Editing a minibinder against a HEPN domain protein

The target is the pEK499-p136 HEPN domain-containing protein from Nitrososphaerota.

Target sequence: MNKIDLEFKIKMARKFLDKIPEGTPKNHAQQMRLEENASVFLFFASSVIEIVKRHINDTFEIFDKKNVFYMHGLRKNLANSGIQKKTKNTITNYFSVPQRIGTTTNVNKSSLWRLQALRNQAMHGNIIQVSNGTLLFPYTIHDEGNYRFVQKSKNPQKYFGQIFDDLAEFTEKILQICQTQAQAKSN

Starting binder: SPLSPAEAAEEEARSQNRVLAQMREHLDFLERRVAADGGRSPRRRSAARSFRRAFERVEGTFARERAQ

The predicted pose of the binder on its target:
């Protein structure tokens, strides 16, 4: 794993997070600037996740290298692995999908799933809409009926800041877990 | 590892260049998606435009940092 590249991408994600305002844009120019800064934030934050996922794969040898990029592959390969249950749960809890039947409860527990969904959505168009002074972050949640959910916020800095904080926590935890595994294999 | 100021600046510039190359590659991907339907998708055009503007601002930011 290239630690210099990882640290620089975290630094860049933070830098563009800091450019995201705390209030809803009041005009088109402000909305375009918010969209630009959020796009860069999502790009670097997603790059951090990809580096971390590759590190998990290299440490635990749990993925087909061709499929390392897909979240469903991550969950499936972790389920089929000999990795300790606590370690599996730690990794998968950061990517929990919101409840699919009859409710969209607690989307915030799924910050990294949401990050990936927003990154994927950004490939198809702008990720930010303004309605009645509120920001709408459209994304797709797969469940029976294929419902689409909209996350609302009046403070985009706080919204993306929560995603970043969970990313930083996840990264730190995974680096510790992988270090412990590497030491155990050397013994 | 303790780097001299000159060595730290060179490491930063290498990281900046690597990042710009990665962003350029992603921008090229987005622009290819726009071209794939002859430019008919307003959403694809908007995504590519937003990322291009962001790329140009990052490029300008790095240029100003290197000049200082």
């Amino acid at each position: 794993m290239n630690k210099i590249d990882l640290e620089f991408k975290i630094k860049m994600a933070r830098k563009f997070l800091d450019k995201i305002p705390e209030g809803t844009p009041k005009n088109h120019a402000q909305q375009m600037r918010l969209e630009e800064n959020a796009s860069v934030f999502l790009f670097f934050a997603s790059s951090v996740i990809e580096i971390v996922k590759r590190h998990i794969n290299d440490t635990f040898e749990i993925f087909d290298k061709k499929n390392v990029f897909y979240m469903h592959g991550l969950r499936k390969n972790l389920a089929n692995s000999g990795i300790q249950k606590k370690t599996k749960n730690t990794i998968t809890n950061y990517f929990s999908v919101p409840q699919r039947i009859g409710t969209t409860t607690n989307v915030n527990k799924s910050s990294l799933w949401r990050l990936q969904a927003l990154r994927n959505q950004a490939m198809h168009g702008n990720i930010i809409q303004v309605s009645n002074g509120t920001l709408l972050f459209p994304y797709t949640i797969h469940d029976e009926g294929n419902y689409r959910f909209v996350q609302k916020s009046k403070n985009p800095q706080k919204y993306f800041g929560q995603i970043f904080d969970d990313l930083a926590e996840f990264t730190e935890k995974i680096l510790q877990i992988c270090q412990t595994q590497a030491q155990a294999k050397s013994n | 590892s303790p780097l001299s100021p000159a060595e730290a600046a060179e490491e930063e510039a290498r990281s900046q260049n690597r990042v710009l190359a990665q962003m350029r590659e992603h921008l090229d991907f987005l622009e290819r998606r726009v071209a794939a339907d002859g430019g008919r998708s307003p959403r694809r055009r908007s995504a590519a435009r937003s990322f291009r503007r962001a790329f140009e601002r990052v490029e300008g930011t790095f240029a100003r940092e290197r000049a200082q």

All structures and binding outcomes here are computer predictions, not measurements.

Problem. In the starting design, our first parent, binder E12 on helix 1 forms a salt bridge with target K11. What does E12→F do?

Solution. The variant is expected to be a weaker binder. The ring packs against target F8, but this probably cannot repay the lost charge pair.

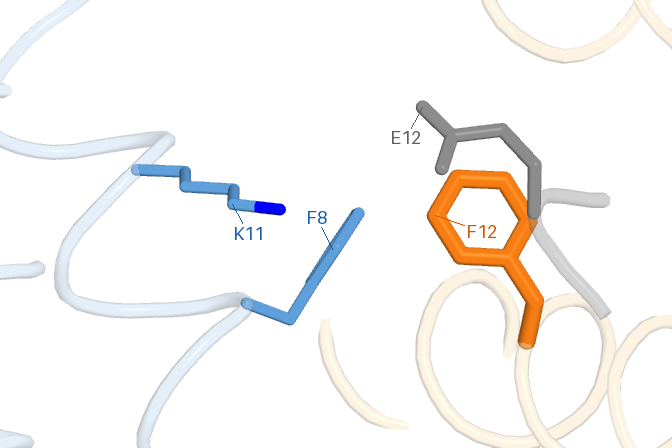
E12→F beside target F8 and K11, with the old side chain gray, the new one orange and target residues blue. These views use one predicted model apiece and draw its polar contacts as dashes; the text follows the consensus of the predictions, so the two can differ.

Problem. Binder R33 on helix 1 hydrogen-bonds to target H124. How does R33→H fare?

Solution. Predicted binding is about the same. Histidine only grazes target M123 and H124, suggesting that the hydrogen bond adds little.

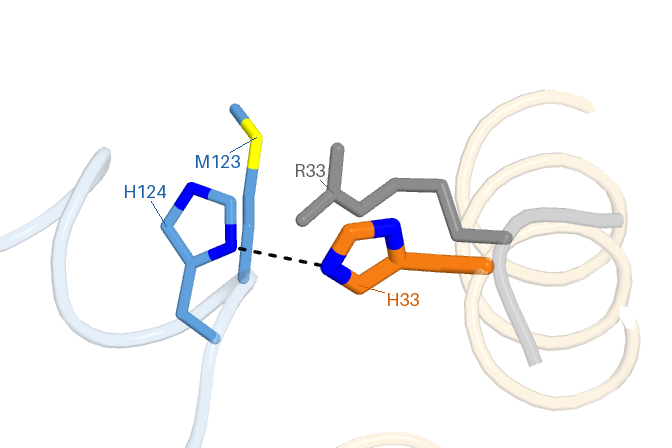
R33→H with target M123 and H124.

Problem. Binder V19 on helix 1 rests against target F8 and F44. What follows from V19→A?

Solution. The edit is computed to be favorable, and this variant becomes the parent. Alanine keeps the F44 contact, while binder H26 and A47 now meet target M123. A smaller side chain may let the binder settle better.

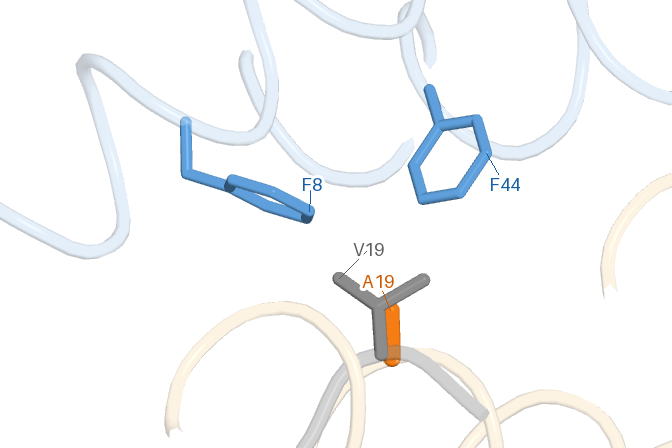
V19→A with target F8 and F44.

Problem. Binder E65 on helix 2 makes a salt bridge with target K15. What is the effect of E65→Q?

Solution. Little change is computed. Glutamine hardly reaches K15, so this parent seems able to spare the bridge.

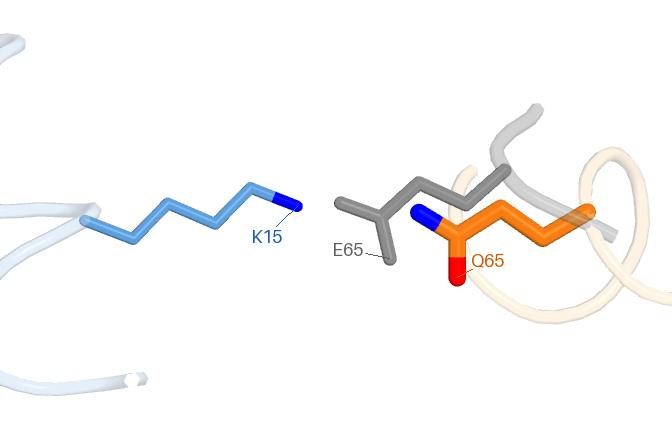
E65→Q with target K15.

Problem. Binder R33 now only brushes target M123 and H124. What about R33→N?

Solution. The edit is computed to be neutral. Asparagine just skims M123, and the position again appears to contribute little.

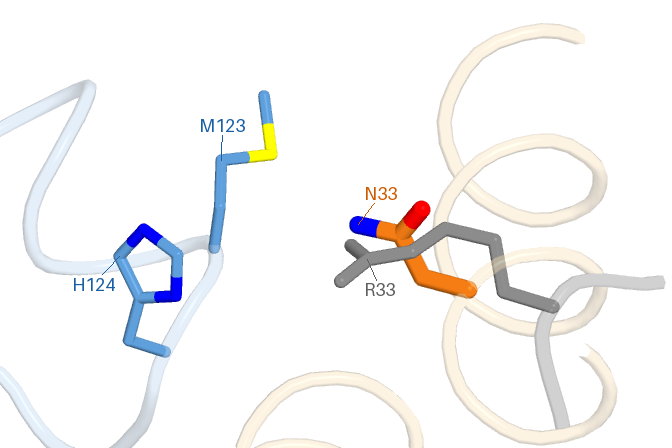
R33→N with target M123 and H124.

Problem. Binder T61 on helix 2 lightly touches target K15 and F16. What does T61→W bring?

Solution. The variant is expected to bind about as well as the parent. Tryptophan lies against target M12 and K15, but binder V58 loses target V40, so gains and losses may cancel.

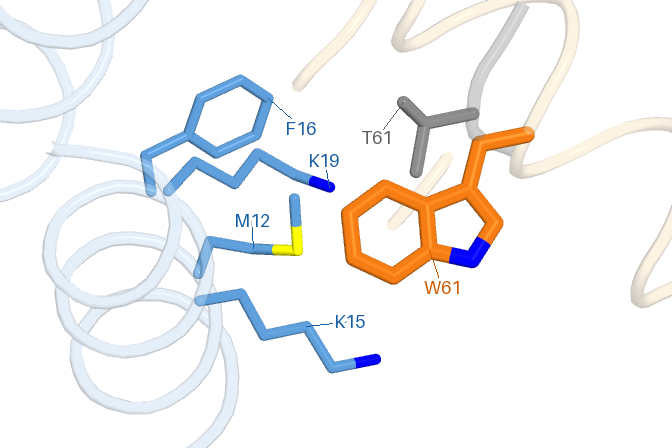
T61→W with target M12, K15, F16 and K19.

Problem. Binder F29 on helix 1 packs against target M123. How does F29→R compare?

Solution. Predicted binding holds level. Arginine finds no lasting partner, though binder R43 gains a hydrogen bond to target N126. The ring seems dispensable here.

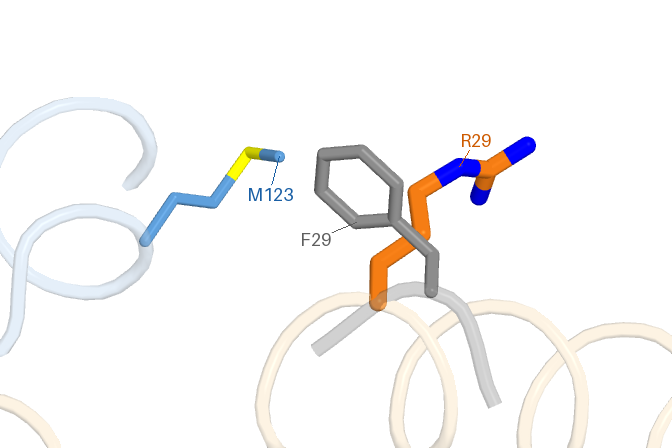
F29→R with target M123.

Problem. Binder R53 on helix 2 leans on target M32 and E36, forming a salt bridge with the latter. What happens with R53→Q?

Solution. The edit is computed to make little difference. Glutamine still rests on E36, which may suffice in this parent.

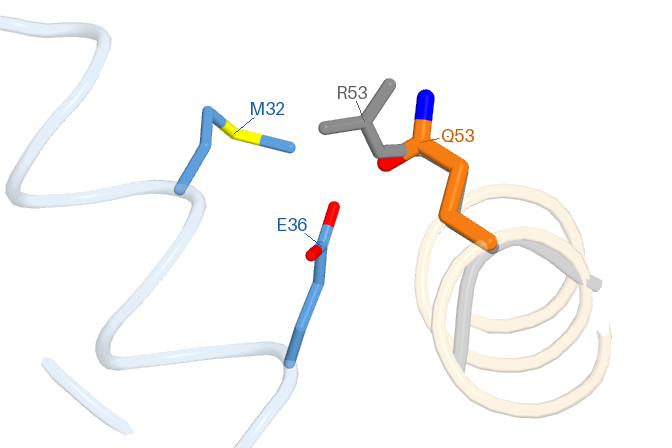
R53→Q with target M32 and E36.

Problem. Binder F51 on helix 2 sits against target F43. What does F51→W change?

Solution. Binding is expected to stay much the same. The larger ring covers target S39 and V40 as well as F43, while binder A47 loses target M123. Either aromatic side chain appears to fit.

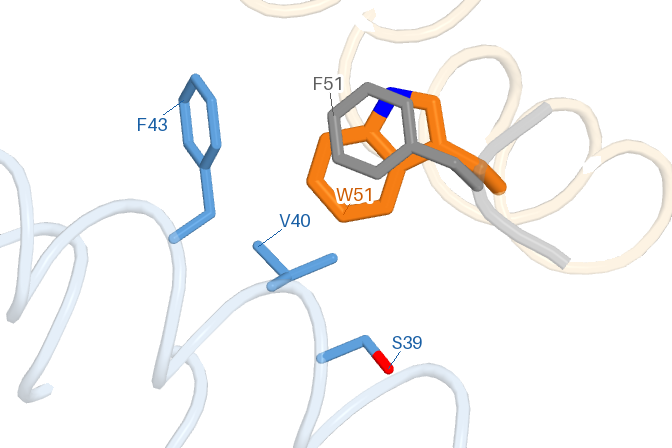
F51→W with target S39, V40 and F43.

Problem. Binder S15 on helix 1 contacts target F8. How does S15→L fare?

Solution. This variant is expected to be a stronger binder and becomes the parent, carrying V19→A with it. Leucine reaches both I4 and F8 on the target, probably burying a hydrophobic patch that small, polar serine covers poorly.

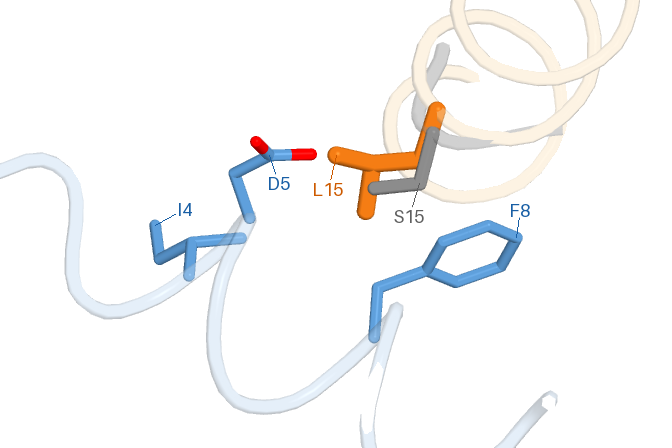
S15→L with target I4, D5 and F8.

Problem. In this parent, binder R53 packs against target M32 and E36. What does R53→Q do here?

Solution. The edit is computed to be strongly unfavorable. Glutamine scarcely touches either residue, and binder H26 loses target M123. Earlier, glutamine kept its hold on E36 and the edit was neutral, so packing here may matter more than charge.

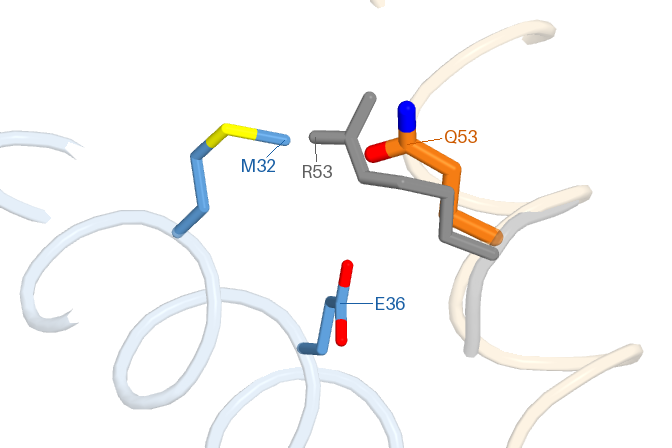
R53→Q with target M32 and E36.

Problem. Binder H26 on helix 1 hydrogen-bonds to target R119 and packs against both it and M123. What comes of H26→Q?

Solution. The edit is computed to be favorable and joins V19→A and S15→L in the new parent. Glutamine keeps the hydrogen bond and the M123 contact and adds target F43, while binder R57 packs onto target E36. The flexible amide may fit this partly polar, partly greasy site better than a rigid ring.

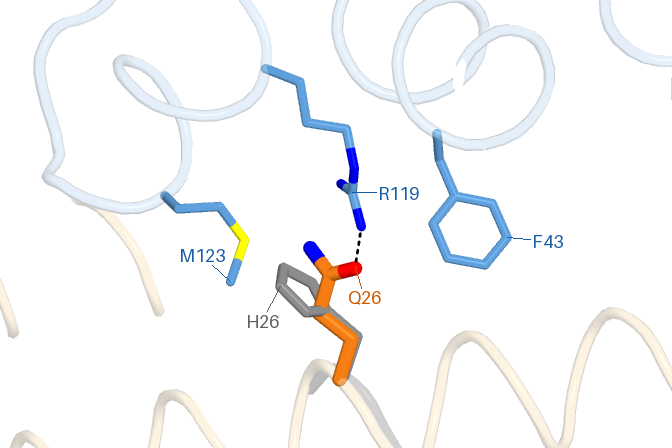
H26→Q with target F43, R119 and M123.

Problem. Binder A47 on helix 2 grazes target A122, M123, H124 and G125. What is the result of A47→L?

Solution. A weaker binder is expected. Leucine presses against A122, M123 and H124, but binder R57 loses its packing on target E36. The extra bulk may nudge helix 2 out of place.

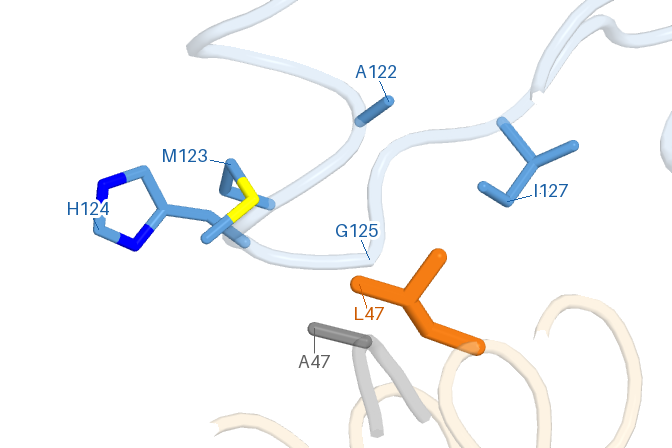
A47→L with target A122, M123, H124, G125 and I127.

Problem. Binder E12 now packs against target F8 alongside its salt bridge to K11. How does E12→W compare?

Solution. The edit is computed to be unfavorable. Tryptophan touches both residues but cannot pair with the lysine's charge, the likely cost. Binder Q22 also loses its hydrogen bond to target K9, and binder R57 and T61 leave target F16.

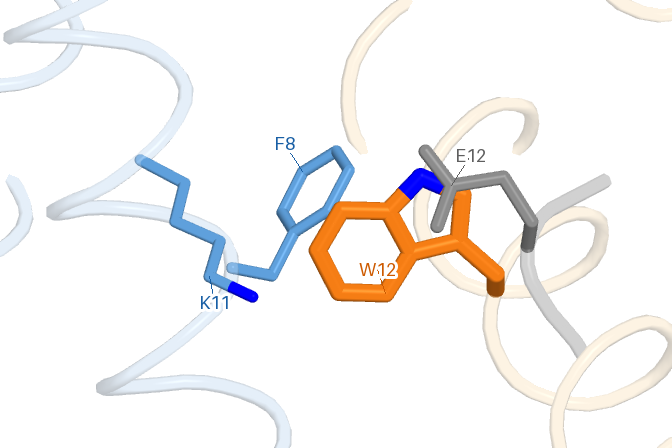
E12→W with target F8 and K11.

Problem. Binder R18 on helix 1 lies near target K9, which is also positive. What does R18→H do?

Solution. No real change in binding is predicted. Histidine avoids the like-charge pairing and just brushes target D5, so any repulsion was probably mild.

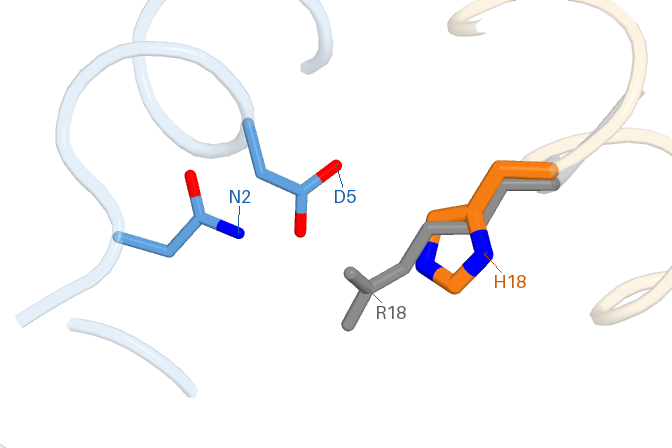
R18→H with target N2 and D5.

Problem. Binder E65 still forms its salt bridge with target K15. What does E65→Q do in the current parent?

Solution. The variant is expected to be a much weaker binder. Glutamine has no stable contact and the binder shifts: its E12 trades target K11 for K15, and its L15 leaves target I4. The bridge may anchor this parent, though the contacts do not explain why an earlier one could spare it.

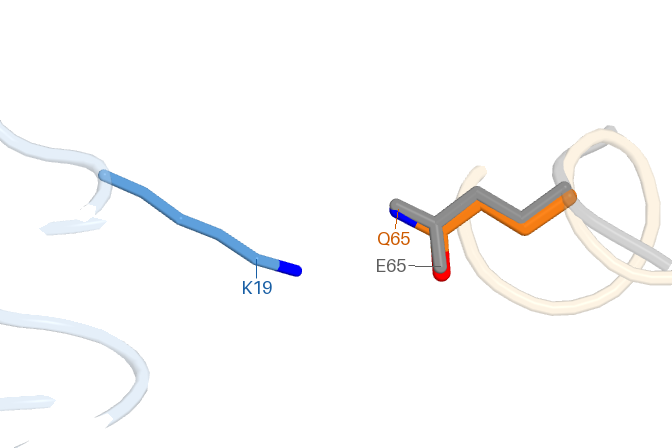
E65→Q with target K19, the old binder overlaid on the new pose.

Problem. Binder E12 retains its contacts with target F8 and K11. How does E12→F fare in this parent?

Solution. It is computed to be unfavorable. The ring packs against F8, the salt bridge disappears, and binder R57 loses its packing on target E36. As with both earlier aromatic variants here, the missing negative charge is the likely cause.

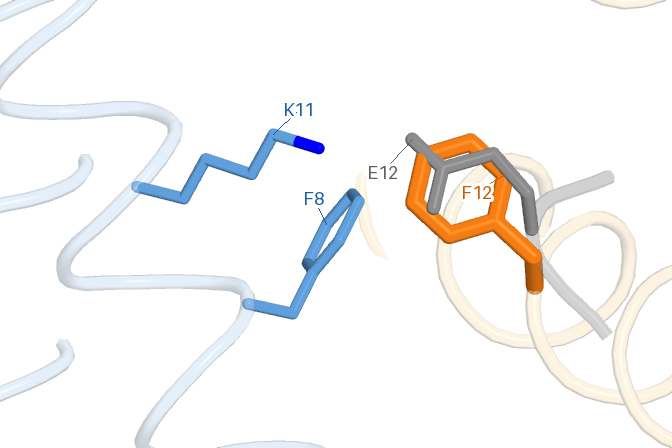
E12→F with target F8 and K11.

The best design carries S15→L, V19→A and H26→Q. It is expected to be a much stronger binder than the start, and its interface is predicted with confidence.

Final binder: SPLSPAEAAEEEARLQNRALAQMREQLDFLERRVAADGGRSPRRRSAARSFRRAFERVEGTFARERAQ

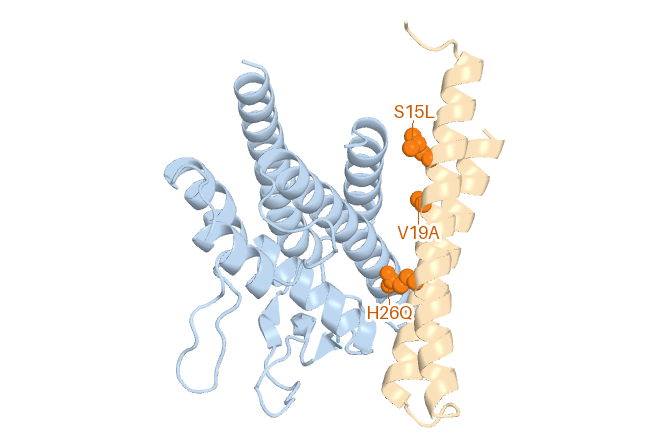
The final complex, with the target pale blue, the binder pale orange and side chains that differ from the start as orange spheres.

For this target, the predictions favor hydrophobic side chains sized to their sites. On binder helix 1, that means leucine at 15 against target I4 and F8, and small alanine at 19 against target F44. Glutamine suits binder position 26, where it hydrogen-bonds to target R119 and packs against F43 and M123. Binder M23 and an aromatic residue at 51 also cover target F43, while binder V58 and F62 meet target F16, V40 and M12.

Around this core, the predictions favor glutamates at binder positions 12 and 65, paired with target K11 and K15, and long arginines at binder positions 53 and 57 along target E36. Binder positions 18, 29, 33 and 61 tolerate the substitutions tried. The edits to avoid are aromatic rings at binder position 12, leucine at 47, and glutamine at 53 or 65, which is computed to be harmless in an early parent but very costly in a later one.